A binder for this site on the accessory Sec system protein Asp3, from Bacillota, has to cover greasy side chains while living beside charged ones. The target's strands offer leucine and isoleucine, a loop adds prolines, and arginines and glutamates sit close by, with charges that need either water or a partner. Every structure and binding outcome here comes from computation, and none has been measured.

Target sequence: MKNKSWKVVWNEDTFGTYLYGSKIWFHSREDVEFENELMPPGTVIKEWYSKVNYQMMRTEPSLPIIDGESSYHIQVNMSDFESYLIRMVFYDRYENEAGTLIIREPEMDFKCPLKTYSYRVQLINAGGTKMHFHSFVITEKEG

Starting minibinder: NIKEKLDKIIEILDAILNILLDALEEVQKYMEKNPGGSAEEQKYYQRLAIIIQIAISIVTRLLIAVIKERKRQ

Backbone model:
């Protein structure tokens, strides 16, 4: 109850969103309906970033800052979870991959890799056609 | 025991899936940066992407199935 918690939503910024053949309804801040019947498996539907974007890209930082070696809990709130993949990709300060992780269950613990400077979260198509995305919540775990 | 074997299978499938996703991203970036490549080269990378996409579908279905079986244990 006393740990820091950050809620991440799908904002209306089209940066990092797969638009080709997609129908997207932003019903509310926490209810985005996405439909696409033509995506191949592995298509990245939406990405979220932890780094502050270059001014020319105009993307709001949407992921919290997290510390290497610290443990966290993630809760994914969406429909049809099994038809999609949530993947985290971690980078060191030289933009080398420091680790990857598939979120295998709607609620899962993870440890942030050592040397992590930034990370992405990817929503990936794995056989779905239509879903509602609400949020994912990252919560600190105390040792 | 079966629980430990299923956990190992999940770990392996997870690792394979991450490799496939990384590979697909690399192929797509290469094709985006080299649109003027020969017709044979473009055809090669398009086929490779399709193969990787099929593999992603298969491994994802296997991972989900094994996770469901693990939960039943």
């Amino acid at each position: 109850m006393k740990n820091k918690s950050w809620k991440v939503v799908w904002n209306e910024d089209t940066f990092g969103t797969y638009l080709y053949g997609s129908k997207i309804w932003f019903h509310s801040r926490e209810d985005v309906e996405f439909e696409n019947e033509l995506m191949p498996p592995g298509t990245v539907i939406k990405e979220w970033y932890s780094k502050v974007n270059y001014q020319m890209m105009r993307t709001e930082p949407s992921l919290p800052i997290i510390d290497g070696e610290s443990s966290y809990h993630i809760q994914v709130n969406m429909s049809d979870f099994e038809s999609y993949l949530i993947r985290m990709v971690f980078y060191d300060r030289y933009e080398n991959e420091a680790g990857t992780l598939i979120i295998r269950e709607p609620e899962m613990d993870f440890k942030c890799p050592l040397k992590t400077y930034s990370y992405r979260v990817q929503l990936i198509n794995a056989g779905g056609t239509k879903m509602h995305f609400h949020s994912f919540v990252i919560t600190e775990k105390e040792g | 025991n079966i629980k430990e074997k299923l956990d190992k299978i999940i770990e392996i499938l997870d690792a394979i899936l991450n490799i496939l996703l990384d590979a697909l991203e690399e192929v797509q970036k290469y094709m985006e940066k080299n649109p003027g490549g020969s017709a044979e080269e473009q055809k090669y990378y398009q086929r490779l992407a399709i193969i990787i996409q099929i593999a992603i579908s298969i491994v994802t279905r296997l991972l989900i199935a094994v996770i469901k079986e693990r939960k039943r244990q």

The binder's helix 1 lays L17 and L21 against target L85, I102 and I124, while D14 and D22 form salt bridges with target R104 and R87. Helix 2 runs from target P40 and P41 towards target E82 and E105. Each variant is compared with the baseline, the best design so far. Residues belong to the binder unless marked as the target's.

## L24P, R61W, I67F and K68E

Q: Does combining L24P, R61W, I67F and K68E enhance affinity?

A: No, predicted affinity is greatly diminished. Position 24 leaves target G42, W61 loses arginine's hydrogen bonds to the target backbone, and E68 gives up the salt bridge with target E82. F67 shifts from target R104 to E105. Proline in a helix and the reversed charge are both plausible culprits.

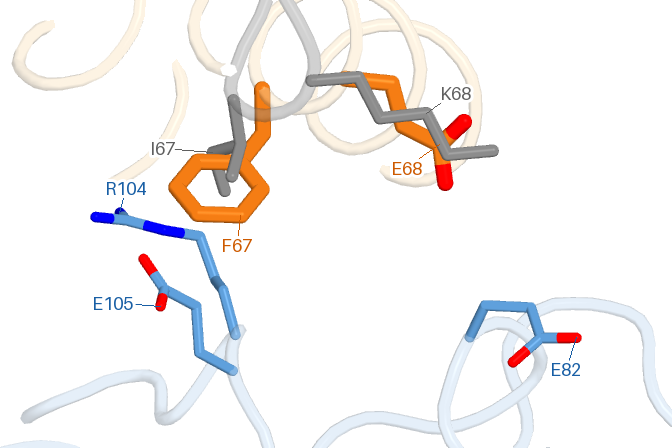
I67F and K68E near target E82, R104 and E105, with old side chains gray, new ones orange and target residues blue. In every panel, a dashed line is a polar contact in that particular model; the text counts only contacts that most of the models share.

## N18Q, L21I, Q53Y and I67T

Q: In which direction do N18Q, L21I, Q53Y and I67T push binding?

A: Downward, in the prediction. Q18 moves its hydrogen bond from target T100 to R87, I21 keeps leucine's partners, and Y53 and T67 gain neighbours. Elsewhere, D14 and E25 lose their salt bridges, which may outweigh the added contact.

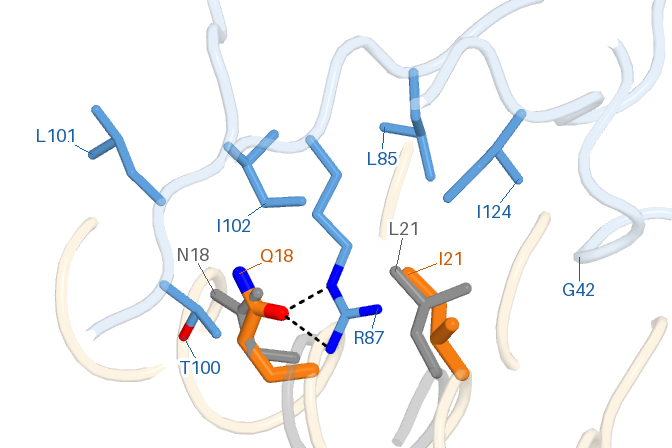
N18Q and L21I beside target R87, T100, I102 and I124.

## I64Y

Q: Is I64Y favourable or unfavourable for binding?

A: Favourable, as modelled, and it becomes the baseline. Isoleucine on helix 2 touches only target E82. Tyrosine also reaches target F81 and L85 and hydrogen bonds to the backbone of target Y84, suggesting that this spot suits a ring with a polar tip.

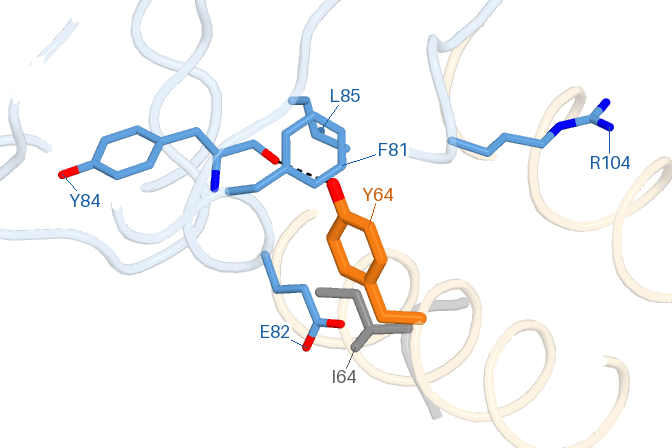
I64Y among target F81, E82, Y84 and L85.

## D14M

Q: D14M would impair recognition of the target. True?

A: Not true; predicted recognition improves, and M14 is carried forward. This helix 1 position loses its salt bridge but still lies against target I102 and R104. Methionine probably suits the isoleucine and the arginine's carbon stem better than aspartate, whose charge is costly to shield from water.

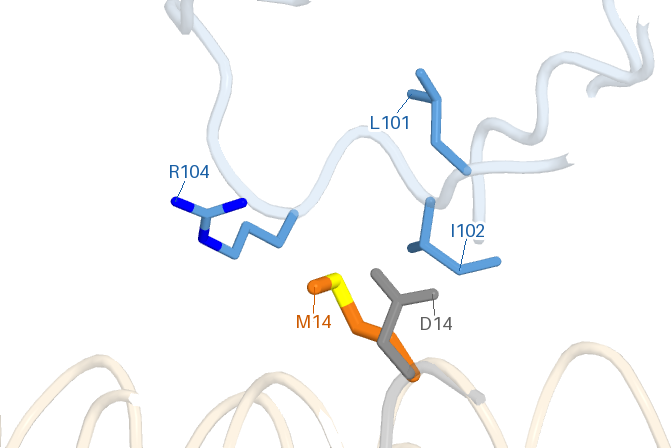
D14M next to target I102 and R104.

## N18V

Q: What does N18V do to the interaction?

A: Nothing notable; the modelled interaction holds, and the baseline keeps N18. Valine exchanges hydrogen bonds to target R87 and T100 for nonpolar contact with that threonine, apparently an even trade.

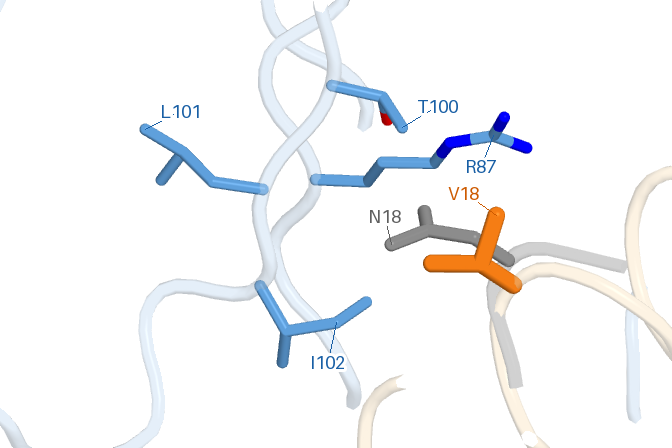
N18V facing target R87, T100 and I102.

## L17I, N18V, E41A and I67V

Q: Does the variant with L17I, N18V, E41A and I67V show enhanced affinity?

A: Yes, predicted affinity is enhanced, and all four mutations join the baseline. I17 touches target I102 as well as L85, V18 rests on target T100 and I102, and V67 keeps target R104 while leaving E105. Position 41 makes no lasting contact, though alanine generally favours helices. The gain cannot be assigned to any one mutation.

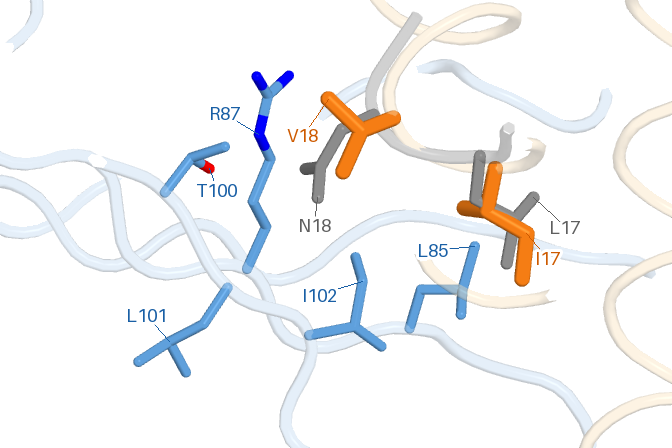
N18V and L17I near target L85, T100 and I102.

## M14W

Q: Which way does M14W push binding?

A: Steeply downward, by prediction, so M14 stays. Tryptophan keeps target I102 but swaps target R104 for L101, and V67 also loses that arginine. The rigid ring may be too bulky for a space that flexible methionine fits.

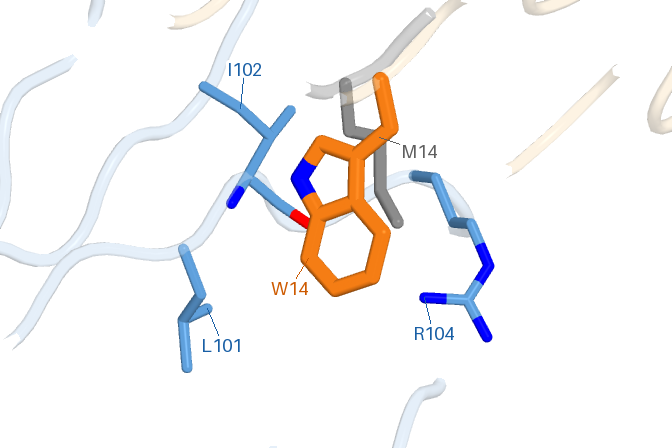
M14W beside target L101, I102 and R104.

## D22Q, Q53E, I56T and K68L

Q: Are D22Q, Q53E, I56T and K68L together favourable or unfavourable?

A: Strongly unfavourable in the prediction, which cannot place the binder reliably. The mutations remove the charges that pair with target R87 and E82, and put more polar groups where the baseline covers target P40, P41 and G42. Any of these could contribute.

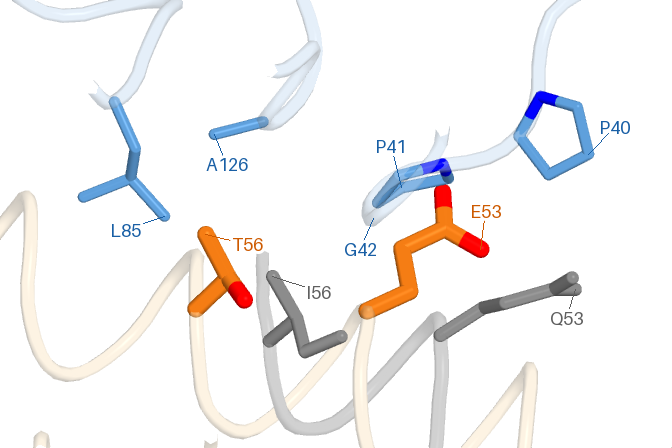
I56T and Q53E near target P40, P41 and G42, overlaid on the baseline's pose.

## Y64H

Q: Is it true that Y64H would impair recognition?

A: True, modelled recognition is impaired. Histidine keeps target F81 and E82 but loses target R104, and its backbone hydrogen bond moves from target Y84 to E82. The smaller ring seems to lack tyrosine's reach.

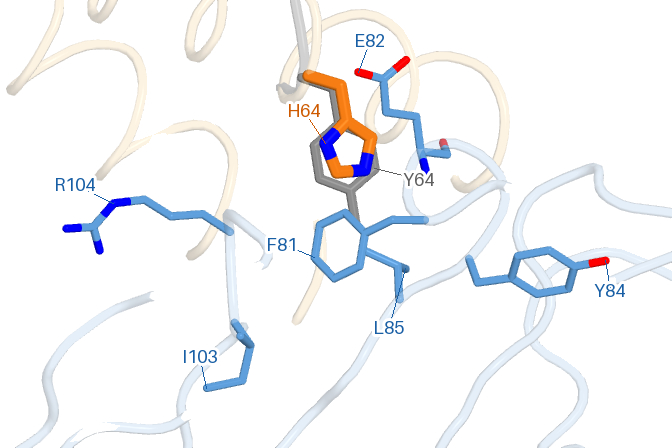
Y64H with target F81, E82, Y84 and R104.

## V18N

Q: How does V18N affect the interaction?

A: It is expected to hold, and V18 stays. Asparagine regains its hydrogen bonds to target R87 and T100, while I17 slips off target I102. Polar and nonpolar solutions again look equivalent, suggesting that the earlier gain comes from among L17I, E41A and I67V.

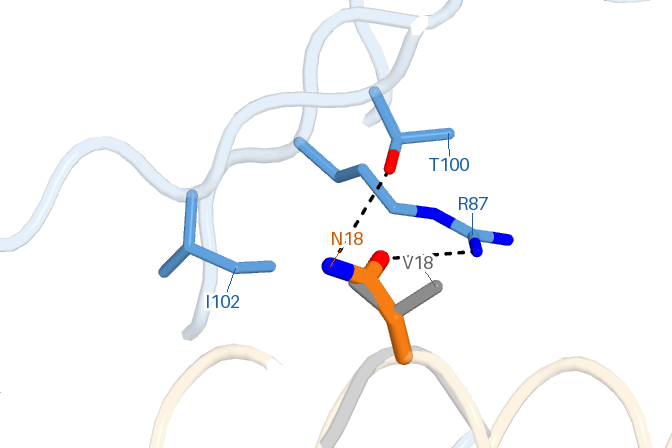
V18N opposite target R87, T100 and I102.

## L21S

Q: Does L21S enhance affinity over the baseline?

A: No, computed affinity is diminished. Leucine on helix 1 sits against target I124, whereas serine only grazes target R87, and I56 loses target P41. A small polar side chain probably leaves this greasy patch uncovered.

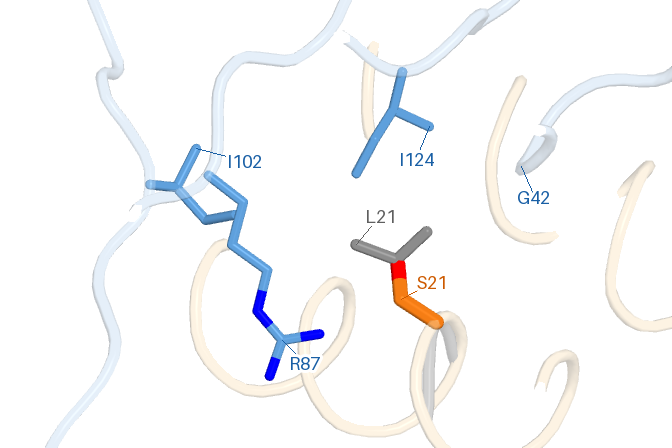
L21S near target R87 and I124.

## L63K

Q: In which direction does L63K move binding?

A: Far downward, as predicted, with no dependable placement of the binder. Leucine only brushes target I102 and R104, so its contacts hardly explain the drop. Lysine might repel the arginine or disturb the packing between the binder's helices.

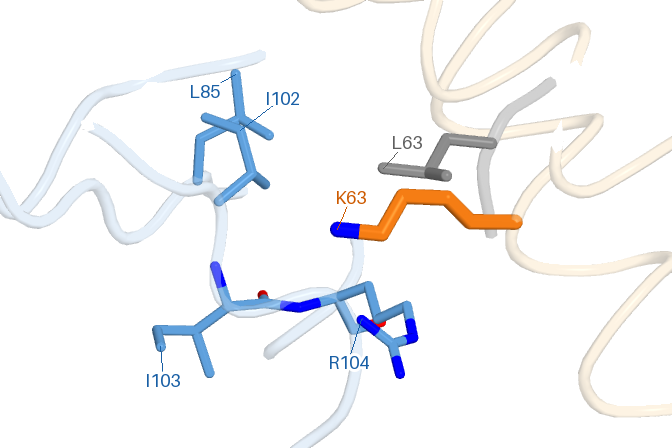
L63K near target I102 and R104, superimposed on the baseline's pose.

## L21Y

Q: Is L21Y favourable or unfavourable?

A: Highly unfavourable for predicted binding. Tyrosine keeps target I124 and adds target V44 and R87, but I17 and I56 each lose contact and the K68 salt bridge breaks. The larger ring may lever the rest of the interface out of place.

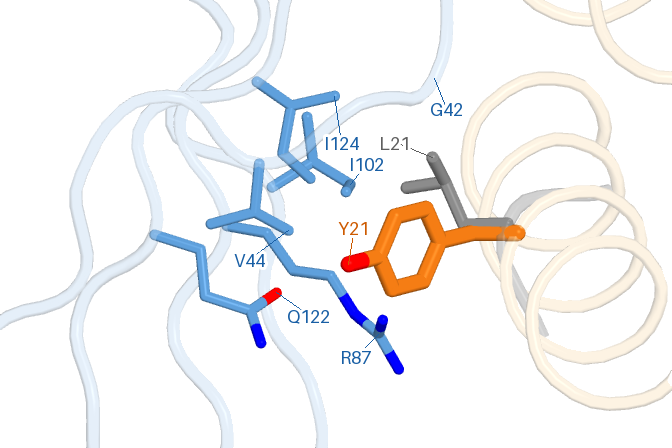
L21Y among target V44, R87 and I124.

## K71R

Q: K71R would impair recognition. True?

A: Not true; predicted recognition stays steady, and K71 remains. Either positive side chain at the end of helix 2 forms a salt bridge with target E105.

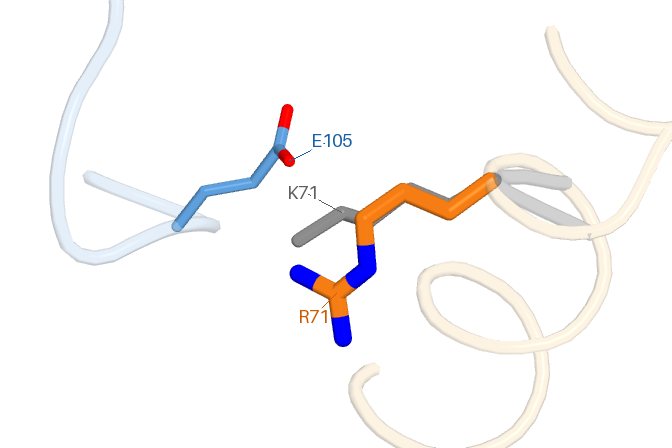
K71R beside target E105.

## S57A

Q: What does S57A do to the interaction?

A: Nothing notable in the model, so S57 stays. Alanine leans on target P41 as serine does, which suggests the hydroxyl adds little.

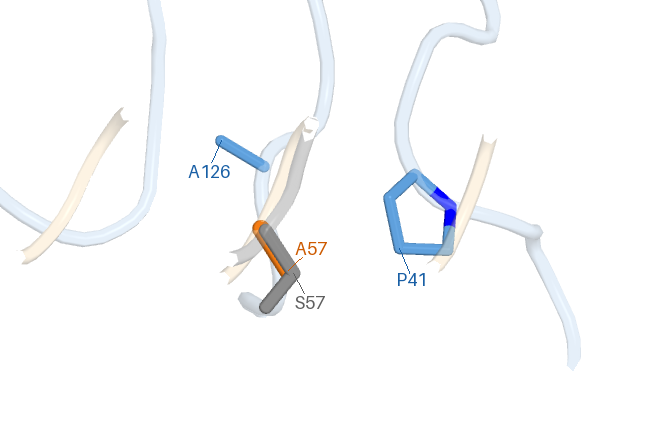
S57A near target P41 and A126.

## T60K

Q: Does the T60K variant show enhanced affinity?

A: No, expected affinity falls. Lysine keeps threonine's contacts with target L85 and A126 and adds hydrogen bonds to the backbone of target F81 and Y84. However, Y64 loses its own bond to target Y84, so the lysine may be displacing a better partner.

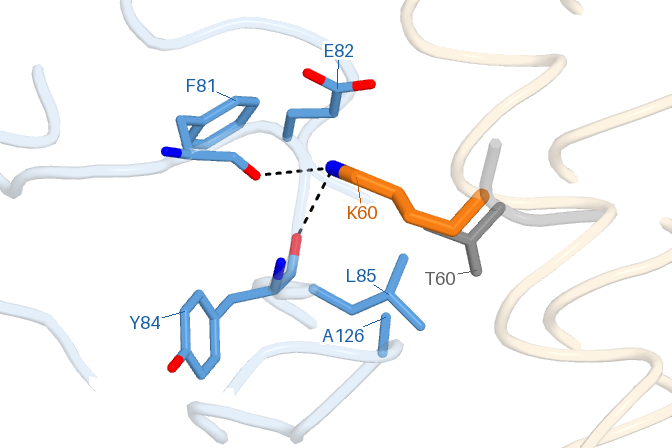
T60K with target F81, Y84, L85 and A126.

## K71N

Q: Where does K71N push binding?

A: Nowhere; predicted binding stays put, as does the baseline. A hydrogen bond replaces the salt bridge with target E105, so the charge appears dispensable.

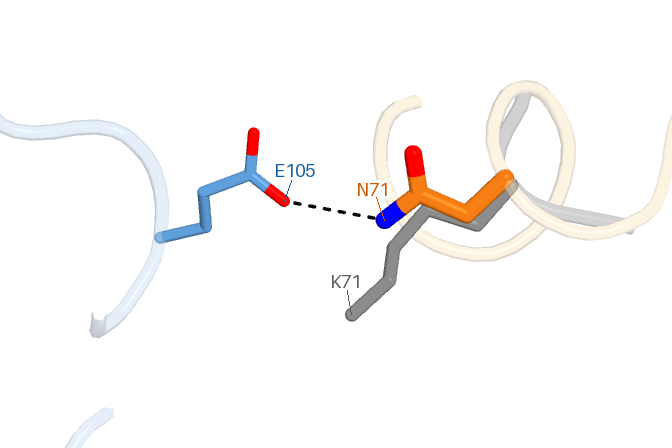
K71N next to target E105.

## Y45A

Q: Is Y45A favourable or unfavourable for binding?

A: Neither; it is computed to be neutral, and Y45 remains. This helix 2 position has no consistent target contact with either side chain.

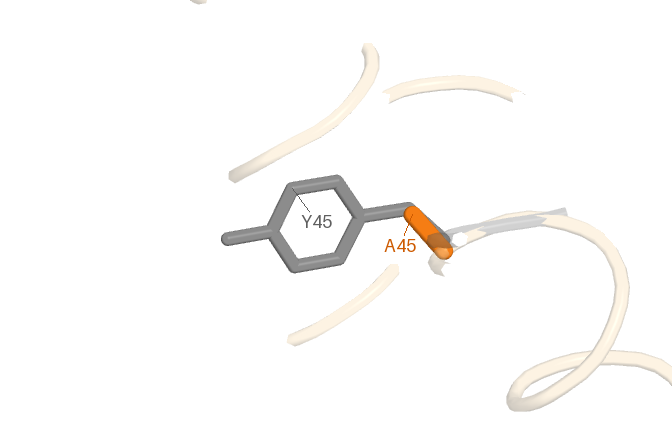
Y45A, with no target residue close enough to draw.

## I10L, D22N, Y64W and K68H

Q: Together, I10L, D22N, Y64W and K68H would impair recognition. True?

A: True, and severely so in the prediction. N22 and H68 make hydrogen bonds in place of salt bridges with target R87 and E82. W64 keeps tyrosine's packing partners but bonds to the backbone of target E82 instead of Y84, while position 10 still only skims target R104. The individual costs cannot be separated.

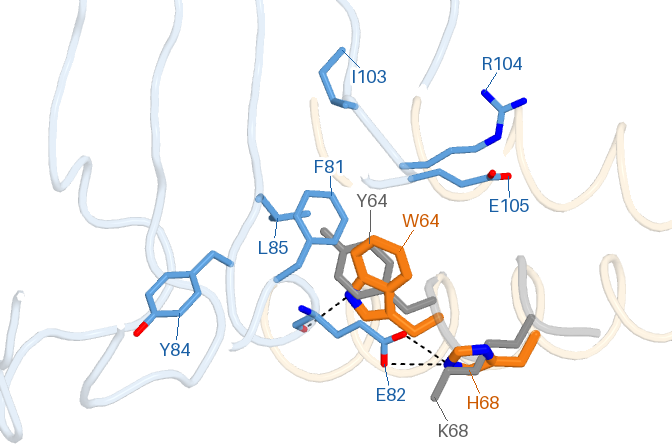
Y64W and K68H around target F81, E82, Y84 and R104.

## What Asp3 wants from a binder

The best design carries D14M, L17I, N18V, E41A, I64Y and I67V. It is predicted to bind far better than the start, with a confidently modelled interface.

Final sequence: NIKEKLDKIIEILMAIIVILLDALEEVQKYMEKNPGGSAEAQKYYQRLAIIIQIAISIVTRLLYAVVKERKRQ

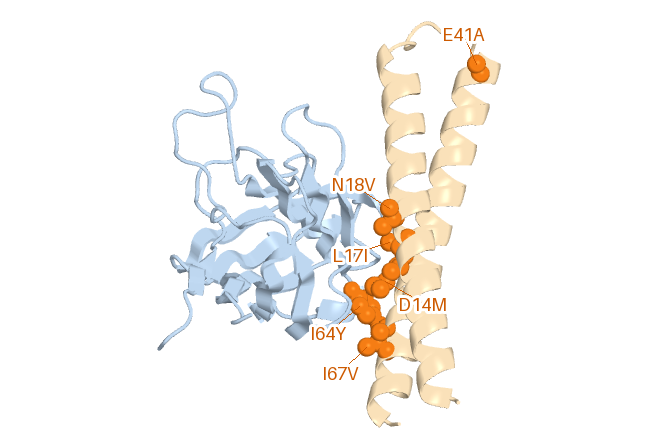
The final complex, with the target pale blue, the binder pale orange and side chains that differ from the start as orange spheres.

On helix 1, the predictions favour medium-sized nonpolar side chains over the target's strands. Methionine at 14 does better against target I102 and R104 than aspartate or tryptophan, and leucine at 21 does better against target I124 than serine or tyrosine. I17 covers target L85 and I102, though its benefit is not isolated. On helix 2, they favour tyrosine at 64, which lies against target F81 and reaches the backbone of target Y84.

The salt bridges from D22 to target R87 and from K68 to target E82 look worth keeping, as do Q53 and I56 over the target's prolines, although that evidence comes only from combined mutations. Positions 18, 45, 57 and 71 tolerate the single substitutions tried. The predictions argue against large rings at 14 or 21, a small polar residue at 21, and lysine at 60 or 63. In these models, a side chain that gains contacts can still be a poor choice when other binder residues lose theirs.